Fitting a minibinder to the edge of an SHSP domain

The binder covered a patch of strands and neighbouring loops on an SHSP (small heat shock protein) domain-containing protein from Pentapetalae. This surface combined an exposed strand edge, small nonpolar side chains and charges of both signs. All structures here were modelled, and effects on binding were computed from them rather than measured.

Target sequence: MDVVESERNYVLTVEVPGVSSKDIRVEVSDQKLTVMGMRRAWKVSAFSNESIMSYHKREITQGPYQITWPLPTNVNKDRVSAEFVEGFLQIIVPKL

Starting binder, 64 residues: SEITVYYVGEVKDKETGNYYYLYYFIDENGKKRYLVLQYNEKKGRDPIEFLVTEKRYKKLLALQ

Modelled complex:
């Protein structure tokens, strides 16, 4: 996750390859912003309708994830927004 | 264990063009949680799911 500060905003960018927007949740509390989600396995059967016999390499990360960022005191927590673009979740946190 | 999600309504923020679908539920610890689905037709069609503070939730309700 990258956090970029500009004059009017903090912009958080979370790389979420293979994650659907339906599997992402953003929590905004008084003290922190939390991104939660599920990285799911890509289905091999989508290519051939075959069952898997064995894994020769299995290195792609799967399962739940959570990223937390402590909120600065100078942010407008009531105007936080997000959008999902091409495997990235971008979160806009306005300054007061 | 079963969690019931209650639909409260839909609001639009005309400044941003965002639609918000407003829900709440009682979590496994008995705490009321405020769930908001943010949708913007021009920026994408998939809603983004937020858990927000009660203060934020009430401000969204006031847009009705």
């Amino acid at each position: 996750m990258d956090v970029v500060e500009s004059e009017r905003n903090y912009v958080l960018t979370v790389e979420v390859p293979g994650v659907s927007s339906k599997d992402i949740r953003v929590e905004v509390s008084d003290q922190k912003l939390t991104v939660m989600g599920m990285r799911r396995a890509w289905k091999v059967s989508a290519f051939s309708n075959e069952s898997i016999m064995s894994y020769h390499k299995r290195e792609i990360t799967q399962g739940p994830y959570q990223i937390t960022w402590p909120l600065p005191t100078n942010v407008n927590k009531d105007r936080v927004s997000a959008e999902f673009v091409e495997g990235f979740l971008q979160i806009i946190v306005p300054k007061l | 264990s079963e969690i019931t999600v209650y639909y409260v309504g839909e609001v639009k923020d005309k400044e941003t063009g965002n639609y918000y679908y407003l829900y709440y539920f009682i979590d496994e610890n008995g705490k009321k949680r405020y769930l908001v689905l943010q949708y913007n037709e021009k920026k994408g069609r998939d809603p983004i799911e937020f858990l927000v503070t009660e203060k934020r939730y009430k401000k969204l309700l006031a847009l009705q």

On the binder's fourth strand, Glu49 and Leu51 made backbone hydrogen bonds with the target strand carrying Val26 and Val28, while Phe50 rested against the target's Val26, Ser81 and Ala82. Salt bridges joined binder Arg33 to target Glu27, binder Asp13 and Glu15 to target Arg79, and binder Lys59 to target Asp78. Each variant was made from, and compared with, the best binder so far, called the template.

Arg56→Tyr, in the binder's helix, was predicted to bind about as tightly as the starting design. Like arginine, tyrosine lay against target Asp78 and hydrogen-bonded to its backbone, suggesting that this contact did not require a positive charge. The template kept arginine.

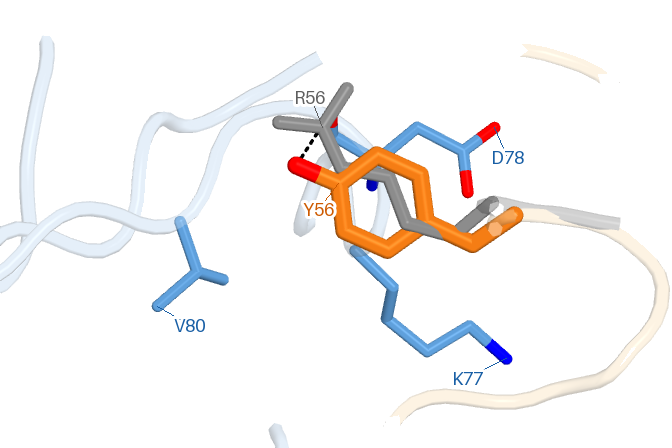
Arg56→Tyr beside target Lys77, Asp78 and Val80, with the old side chain gray, the new one orange and target residues blue. Each close-up shows one of several predicted models, with close polar atoms joined by dashes; the text follows the consensus of the predictions, so the two can differ.

With the loop mutation Glu15→Arg, the binder was predicted to bind more weakly. Glutamate had formed a salt bridge with target Arg79, so an arginine there may have been repelled, although the variant could not be placed reliably on the target. Glu15 stayed.

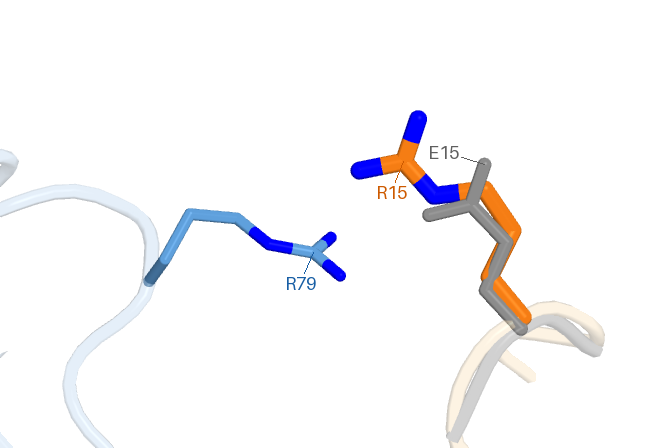
Glu15→Arg near target Arg79, with the variant overlaid on the template's pose.

A variant combining Thr16→Asp in that loop with Lys55→Ser in the helix was predicted to bind more tightly and became the template. Threonine had only grazed target Arg79, whereas aspartate formed a salt bridge with it, and the binder shifted. Position 55 remained marginal to target Asp78. The new charge pair is a plausible cause, but neither mutation was tested alone.

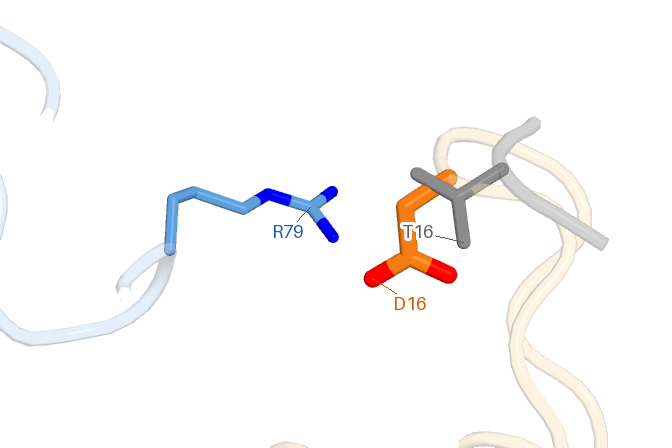
Thr16→Asp near target Arg79, with the earlier binder overlaid on the new pose.

Tyr23→Phe in the second strand, together with Arg56→Lys, was predicted to bind far more weakly and was dropped. Binder Tyr23 had no consistent target contact, while Arg56 had held the backbone of target Asp78 despite the nearby positive charge of target Arg79. No dependable pose emerged. Since tyrosine had been tolerated at 56, losing arginine seems an incomplete explanation; lysine may have fitted poorly, or the Tyr23 hydroxyl may have supported the fold.

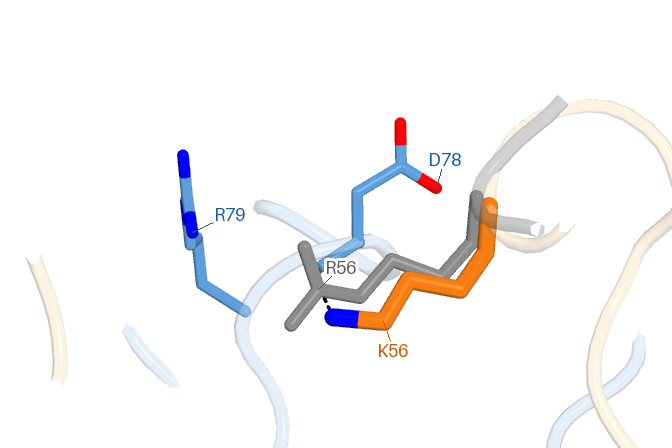
Arg56→Lys beside target Asp78 and Arg79.

Glu15→Asp and Glu49→Thr left predicted binding about the same, and the template stood. The binder shifted, the shorter Asp15 scarcely reached target Arg79, and Thr49 gave up the salt bridge to target Arg25. Threonine still touched that arginine and kept the backbone bond to target Val26, so strand pairing may have mattered more here than charge.

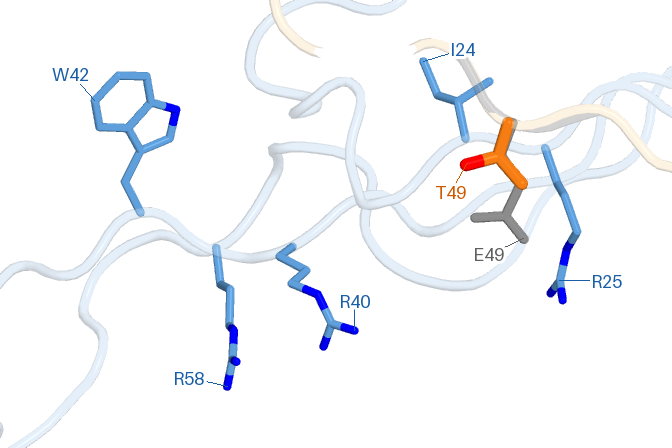
Glu49→Thr with target Ile24, Arg25, Arg40, Trp42 and Arg58.

Near the binder's amino terminus, Thr4→Ile made no appreciable difference to predicted binding and was not kept. Threonine had brushed target Tyr55 and His56, and isoleucine made no lasting contact, consistent with a peripheral position.

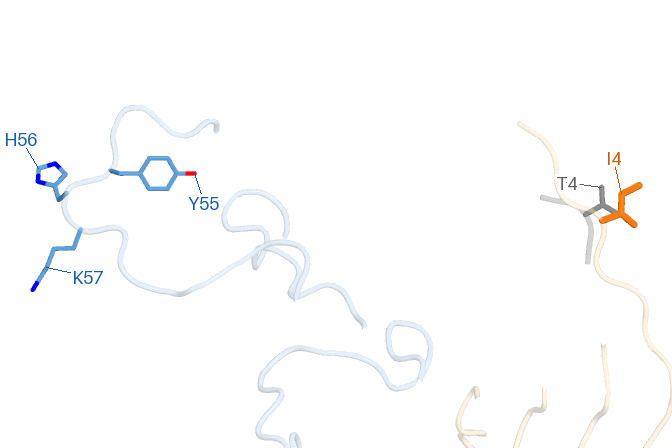
Thr4→Ile near target Tyr55, His56 and Lys57.

Pairing Gln38→Tyr in the third strand with Leu51→Phe gave a variant predicted to bind far more weakly. Glutamine had hydrogen-bonded to the backbone of target Val80 and Ala82, and leucine had lain across target Arg25 and Glu27. The rings may have crowded the interface, but the variant's placement was too uncertain to tell. Neither was retained.

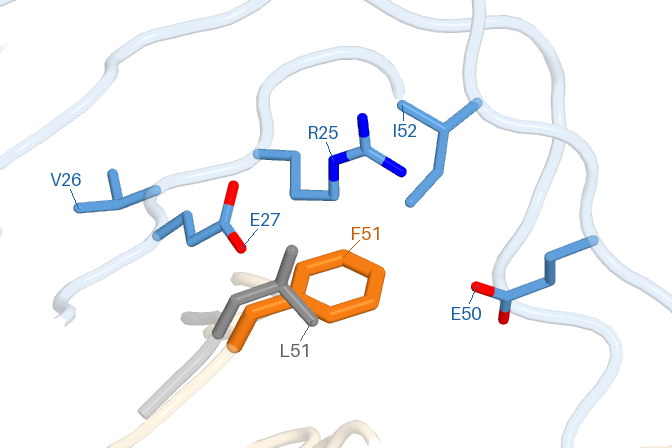
Leu51→Phe with target Arg25, Val26, Glu27, Glu50 and Ile52.

Val52→Tyr, just past the fourth strand, and Lys59→Tyr, in the helix, yielded a binder predicted to bind more weakly, so both were set aside. Tyr52 turned a faint contact with target Val28 into packing and bonded to the backbone of target Val80. Tyr59 exchanged the salt bridge with target Asp78 for a hydrogen bond to target Arg79. The binder moved, and its Asp16 lost the bridge to that arginine. The lost charge pairs may have outweighed the added contacts.

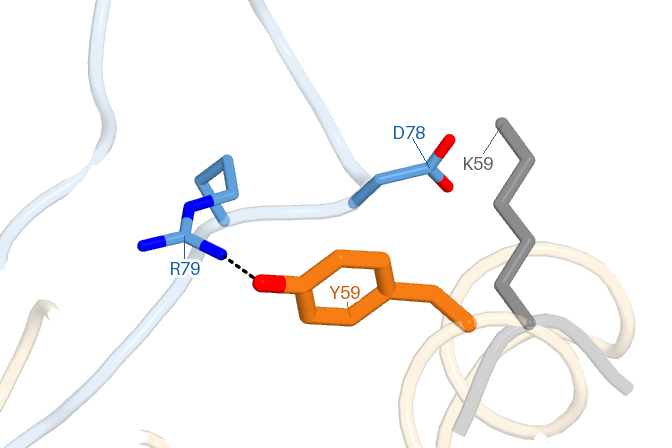
Lys59→Tyr beside target Asp78 and Arg79.

The variant carrying Lys43→Arg and Phe50→Trp was predicted to bind more weakly and was discarded. Binder Lys43, in a loop, had hardly reached target Glu83, whereas Phe50 sat at the centre of the interface. Tryptophan may have been too large there, though the model offered no trustworthy placement.

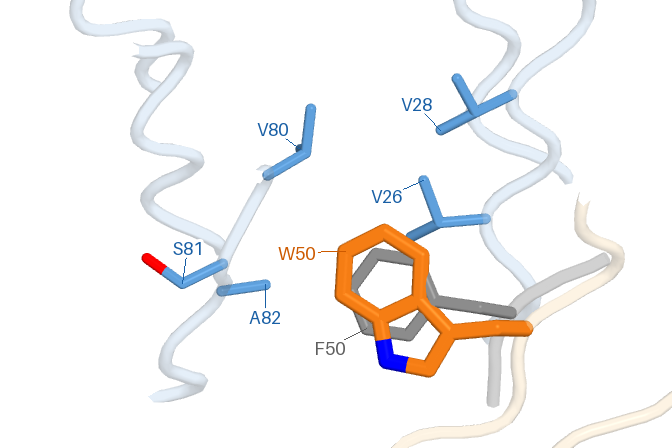
Phe50→Trp among target Val26, Val28, Val80, Ser81 and Ala82.

With Ile3→Pro, the binder was predicted to bind more tightly, making this the new template. Isoleucine had skimmed target His56 and Lys57, while proline made no regular contact, and the binder settled differently. Proline restricts the backbone, but the contacts do not explain the gain.

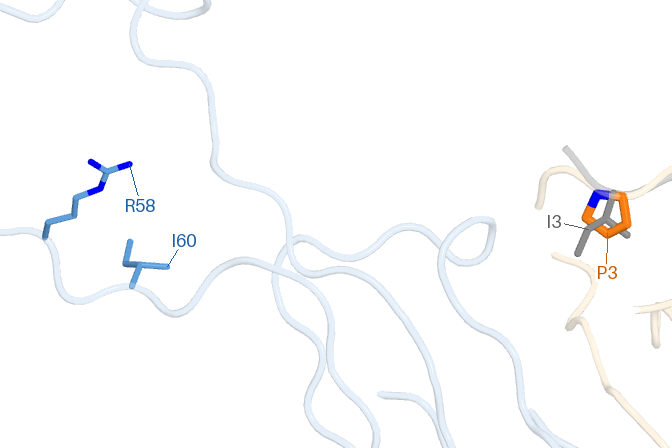
Ile3→Pro with target Arg58 and Ile60.

The loop mutations Asn40→His and Asp46→Pro produced a variant predicted to bind more tightly, and both were carried forward. Asparagine had lacked a stable target contact, but histidine hydrogen-bonded to the backbone of target Ala82. Proline nestled against target Ser21, which aspartate had only brushed. Binder Arg56 also gained a bond to the backbone of target Val80. Either mutation, or both, could have helped seat the loop.

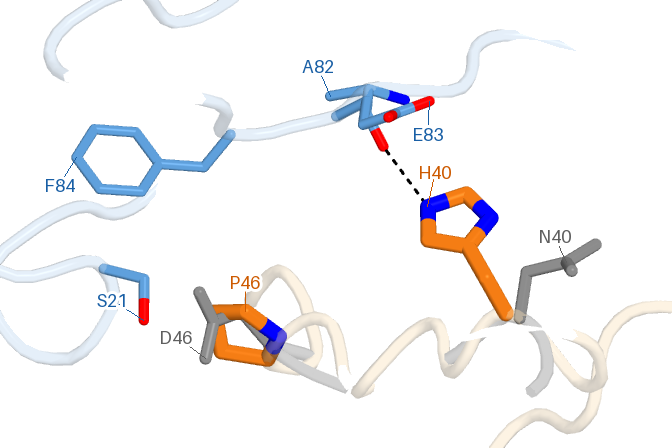
Asp46→Pro and Asn40→His with target Ser21, Ala82, Glu83 and Phe84.

After Arg33→Gly and Gln38→Trp, both in the third strand, the binder was predicted to bind far more weakly, and the template was unchanged. The mutations removed the side chains that had paired with target Glu27 and bonded to the backbone of target Ala82. Glycine can also destabilize a strand, and tryptophan needs room, but without a reliable pose these explanations remained tentative.

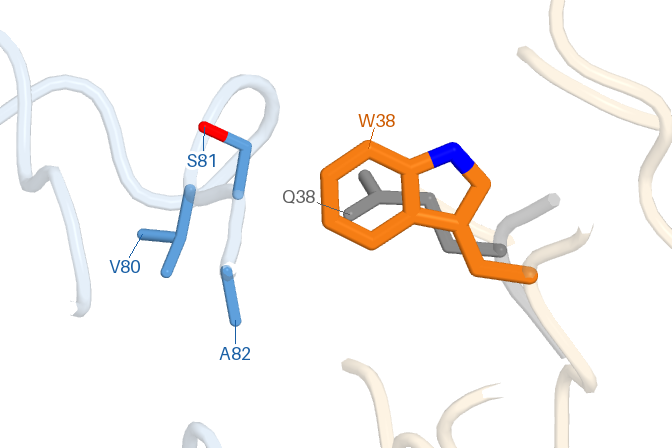
Gln38→Trp beside target Val80, Ser81 and Ala82.

Arg33→Gly with its strand neighbour Leu35→Tyr was also predicted to bind far more weakly and was rejected. The salt bridge to target Glu27 disappeared, and tyrosine found no steady partner where leucine had grazed target Arg25. The shared glycine pointed to a role for binder Arg33, although that mutation was never isolated.

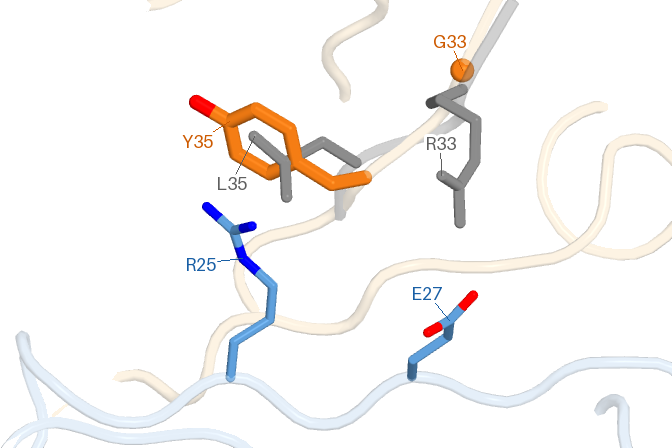
Arg33→Gly and Leu35→Tyr near target Arg25 and Glu27.

For Leu35→Thr with Pro46→Phe, the prediction was much weaker binding, and neither was kept. Threonine lost leucine's light touch on target Arg25, while phenylalanine still met target Ser21. Binder Arg56 lost its bond to the backbone of target Val80 and lay near the like charge of target Arg79. The mutations may thus have disturbed the fit at a distance.

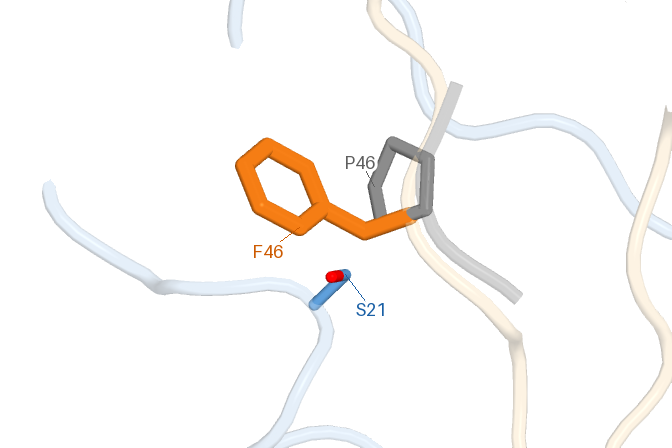
Pro46→Phe beside target Ser21.

The loop variant Arg45→Lys was predicted to bind about as tightly as the template, which remained in place. Lysine preserved the packing and salt bridge with target Glu83 but lost contact with target Val85. Either positive side chain apparently served.

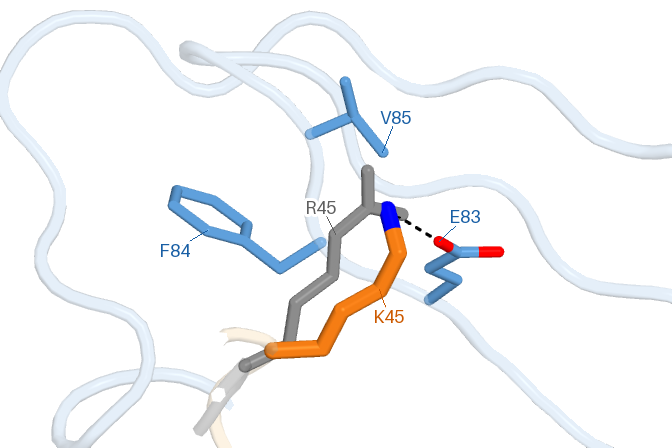
Arg45→Lys with target Glu83, Phe84 and Val85.

Combining Leu51→Trp with Lys59→Arg gave a binder predicted to bind far more weakly, and it was dropped. Tryptophan preserved leucine's strand pairing and its contacts with target Arg25 and Glu27. Arginine, however, scarcely met target Asp78, where lysine had packed and formed a salt bridge. That loss may have contributed, though a cost from the bulky tryptophan could not be excluded.

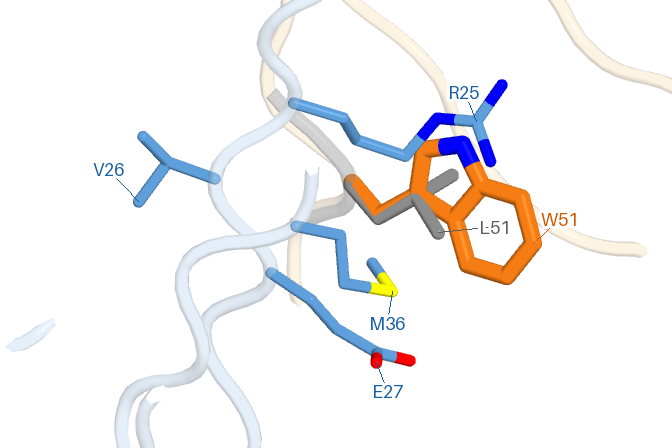
Leu51→Trp with target Arg25, Val26, Glu27 and Met36.

With Phe50→Tyr and Arg56→His, the binder was predicted to bind far more weakly, so the template held. Tyrosine gained a hydrogen bond to the backbone of target Ala82 but lost packing against target Val80 and Ser81. Histidine held target Asp78 but not the backbone of target Val80. Binder Gln38 also lost its contacts, and binder Lys59 its packing on target Asp78. Accommodating a hydroxyl in this largely nonpolar spot may have disrupted the surroundings, as may the shorter reach of histidine.

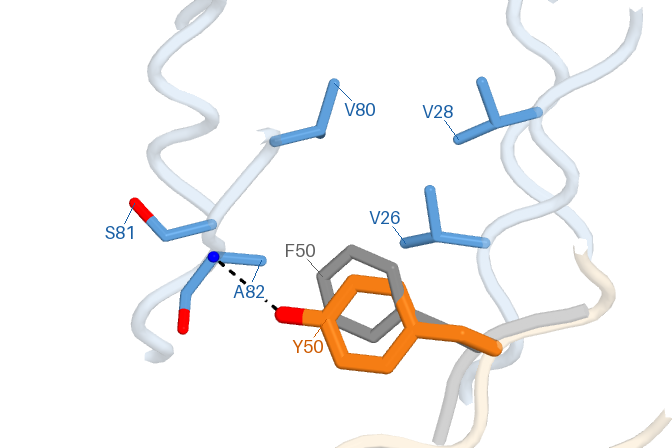
Phe50→Tyr among target Val26, Val28, Val80, Ser81 and Ala82.

Gln38→Leu, with Ile48→Val in the fourth strand, was predicted to bind more tightly and became the template. Leucine stayed against target Ser81 without glutamine's bond to the backbone of target Ala82. Valine kept contact with that alanine and touched target Phe84 in place of Glu83. Binder His40 gained packing on target Glu83, and binder Arg56 on target Arg79, while binder Glu15 lost its salt bridge. Better packing from the pair may have outweighed the polar losses.

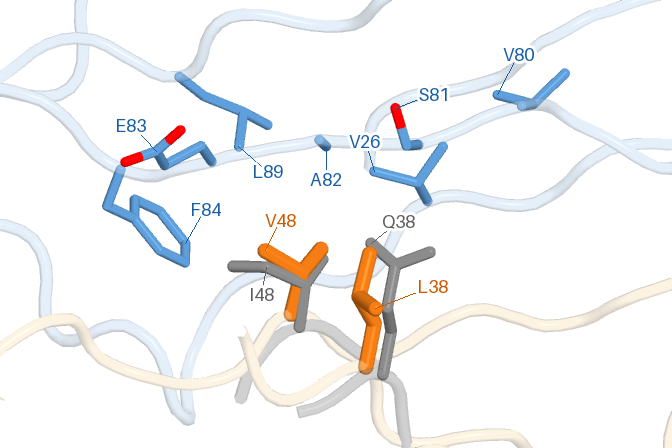
Ile48→Val and Gln38→Leu with target Val26, Val80, Ser81, Ala82, Glu83, Phe84 and Leu89.

Phe50→His and Leu51→Gln gave a variant predicted to bind far more weakly, which was not adopted. The original side chains had covered target Arg25 to Glu27 and Val80 to Ala82. Polar replacements probably gave up nonpolar packing along the paired strand, although no convincing pose was available to show it.

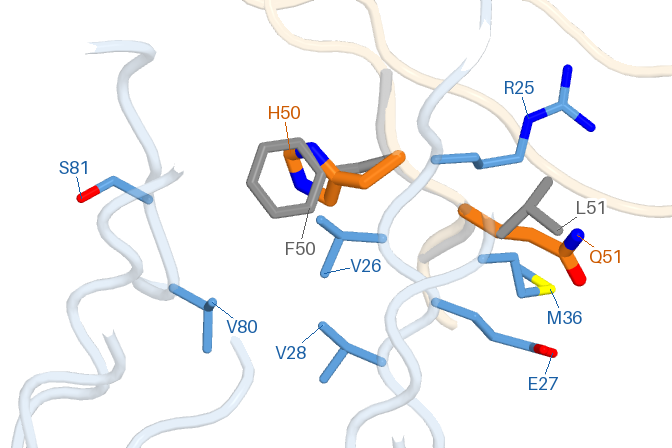
Phe50→His and Leu51→Gln overlaid on the template's pose, with target Arg25, Val26, Glu27, Val28, Met36, Val80 and Ser81.

The best design carried Ile3→Pro, Thr16→Asp, Gln38→Leu, Asn40→His, Asp46→Pro, Ile48→Val and Lys55→Ser. It was predicted to bind far more tightly than the starting binder, with a confidently modelled interface.

Final sequence: SEPTVYYVGEVKDKEDGNYYYLYYFIDENGKKRYLVLLYHEKKGRPPVEFLVTESRYKKLLALQ

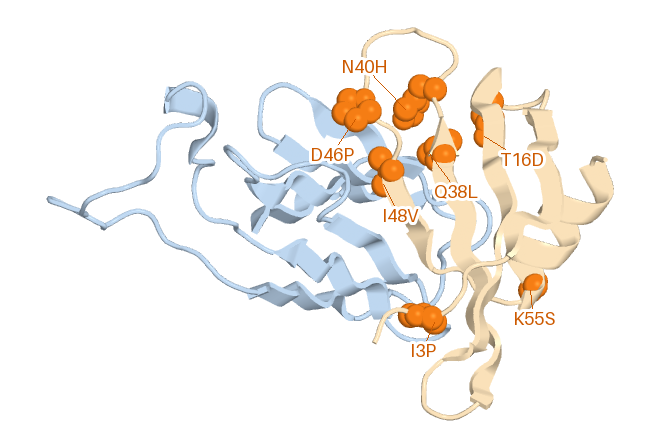
The final complex, with the target pale blue, the binder pale orange and side chains that differ from the start shown as orange spheres.

Against this target, the predictions favored a binder strand paired through positions 49 and 51 with the backbone of target Val26 and Val28, carrying phenylalanine at 50 and leucine at 51. Every variant with a larger or more polar residue at 50 or 51 fared worse, though each included another mutation. Along target Ser81 to Phe84, the favored binder combined compact nonpolar side chains at 38 and 48, a hydrogen-bonding histidine at 40 and proline at 46. Proline at 3 also helped, for unclear reasons.

Around that core, the predictions favored complementary charges: acidic binder residues at 13 and 16 for target Arg79, arginine at 33 for target Glu27, arginine or lysine at 45 for target Glu83, and lysine at 59 for target Asp78, with binder Arg56 bonding to the nearby target backbone. They disfavored arginine at 15 and, on the evidence of paired mutations only, aromatic rings at 38, glycine at 33 and replacement of binder Leu35 or Lys59.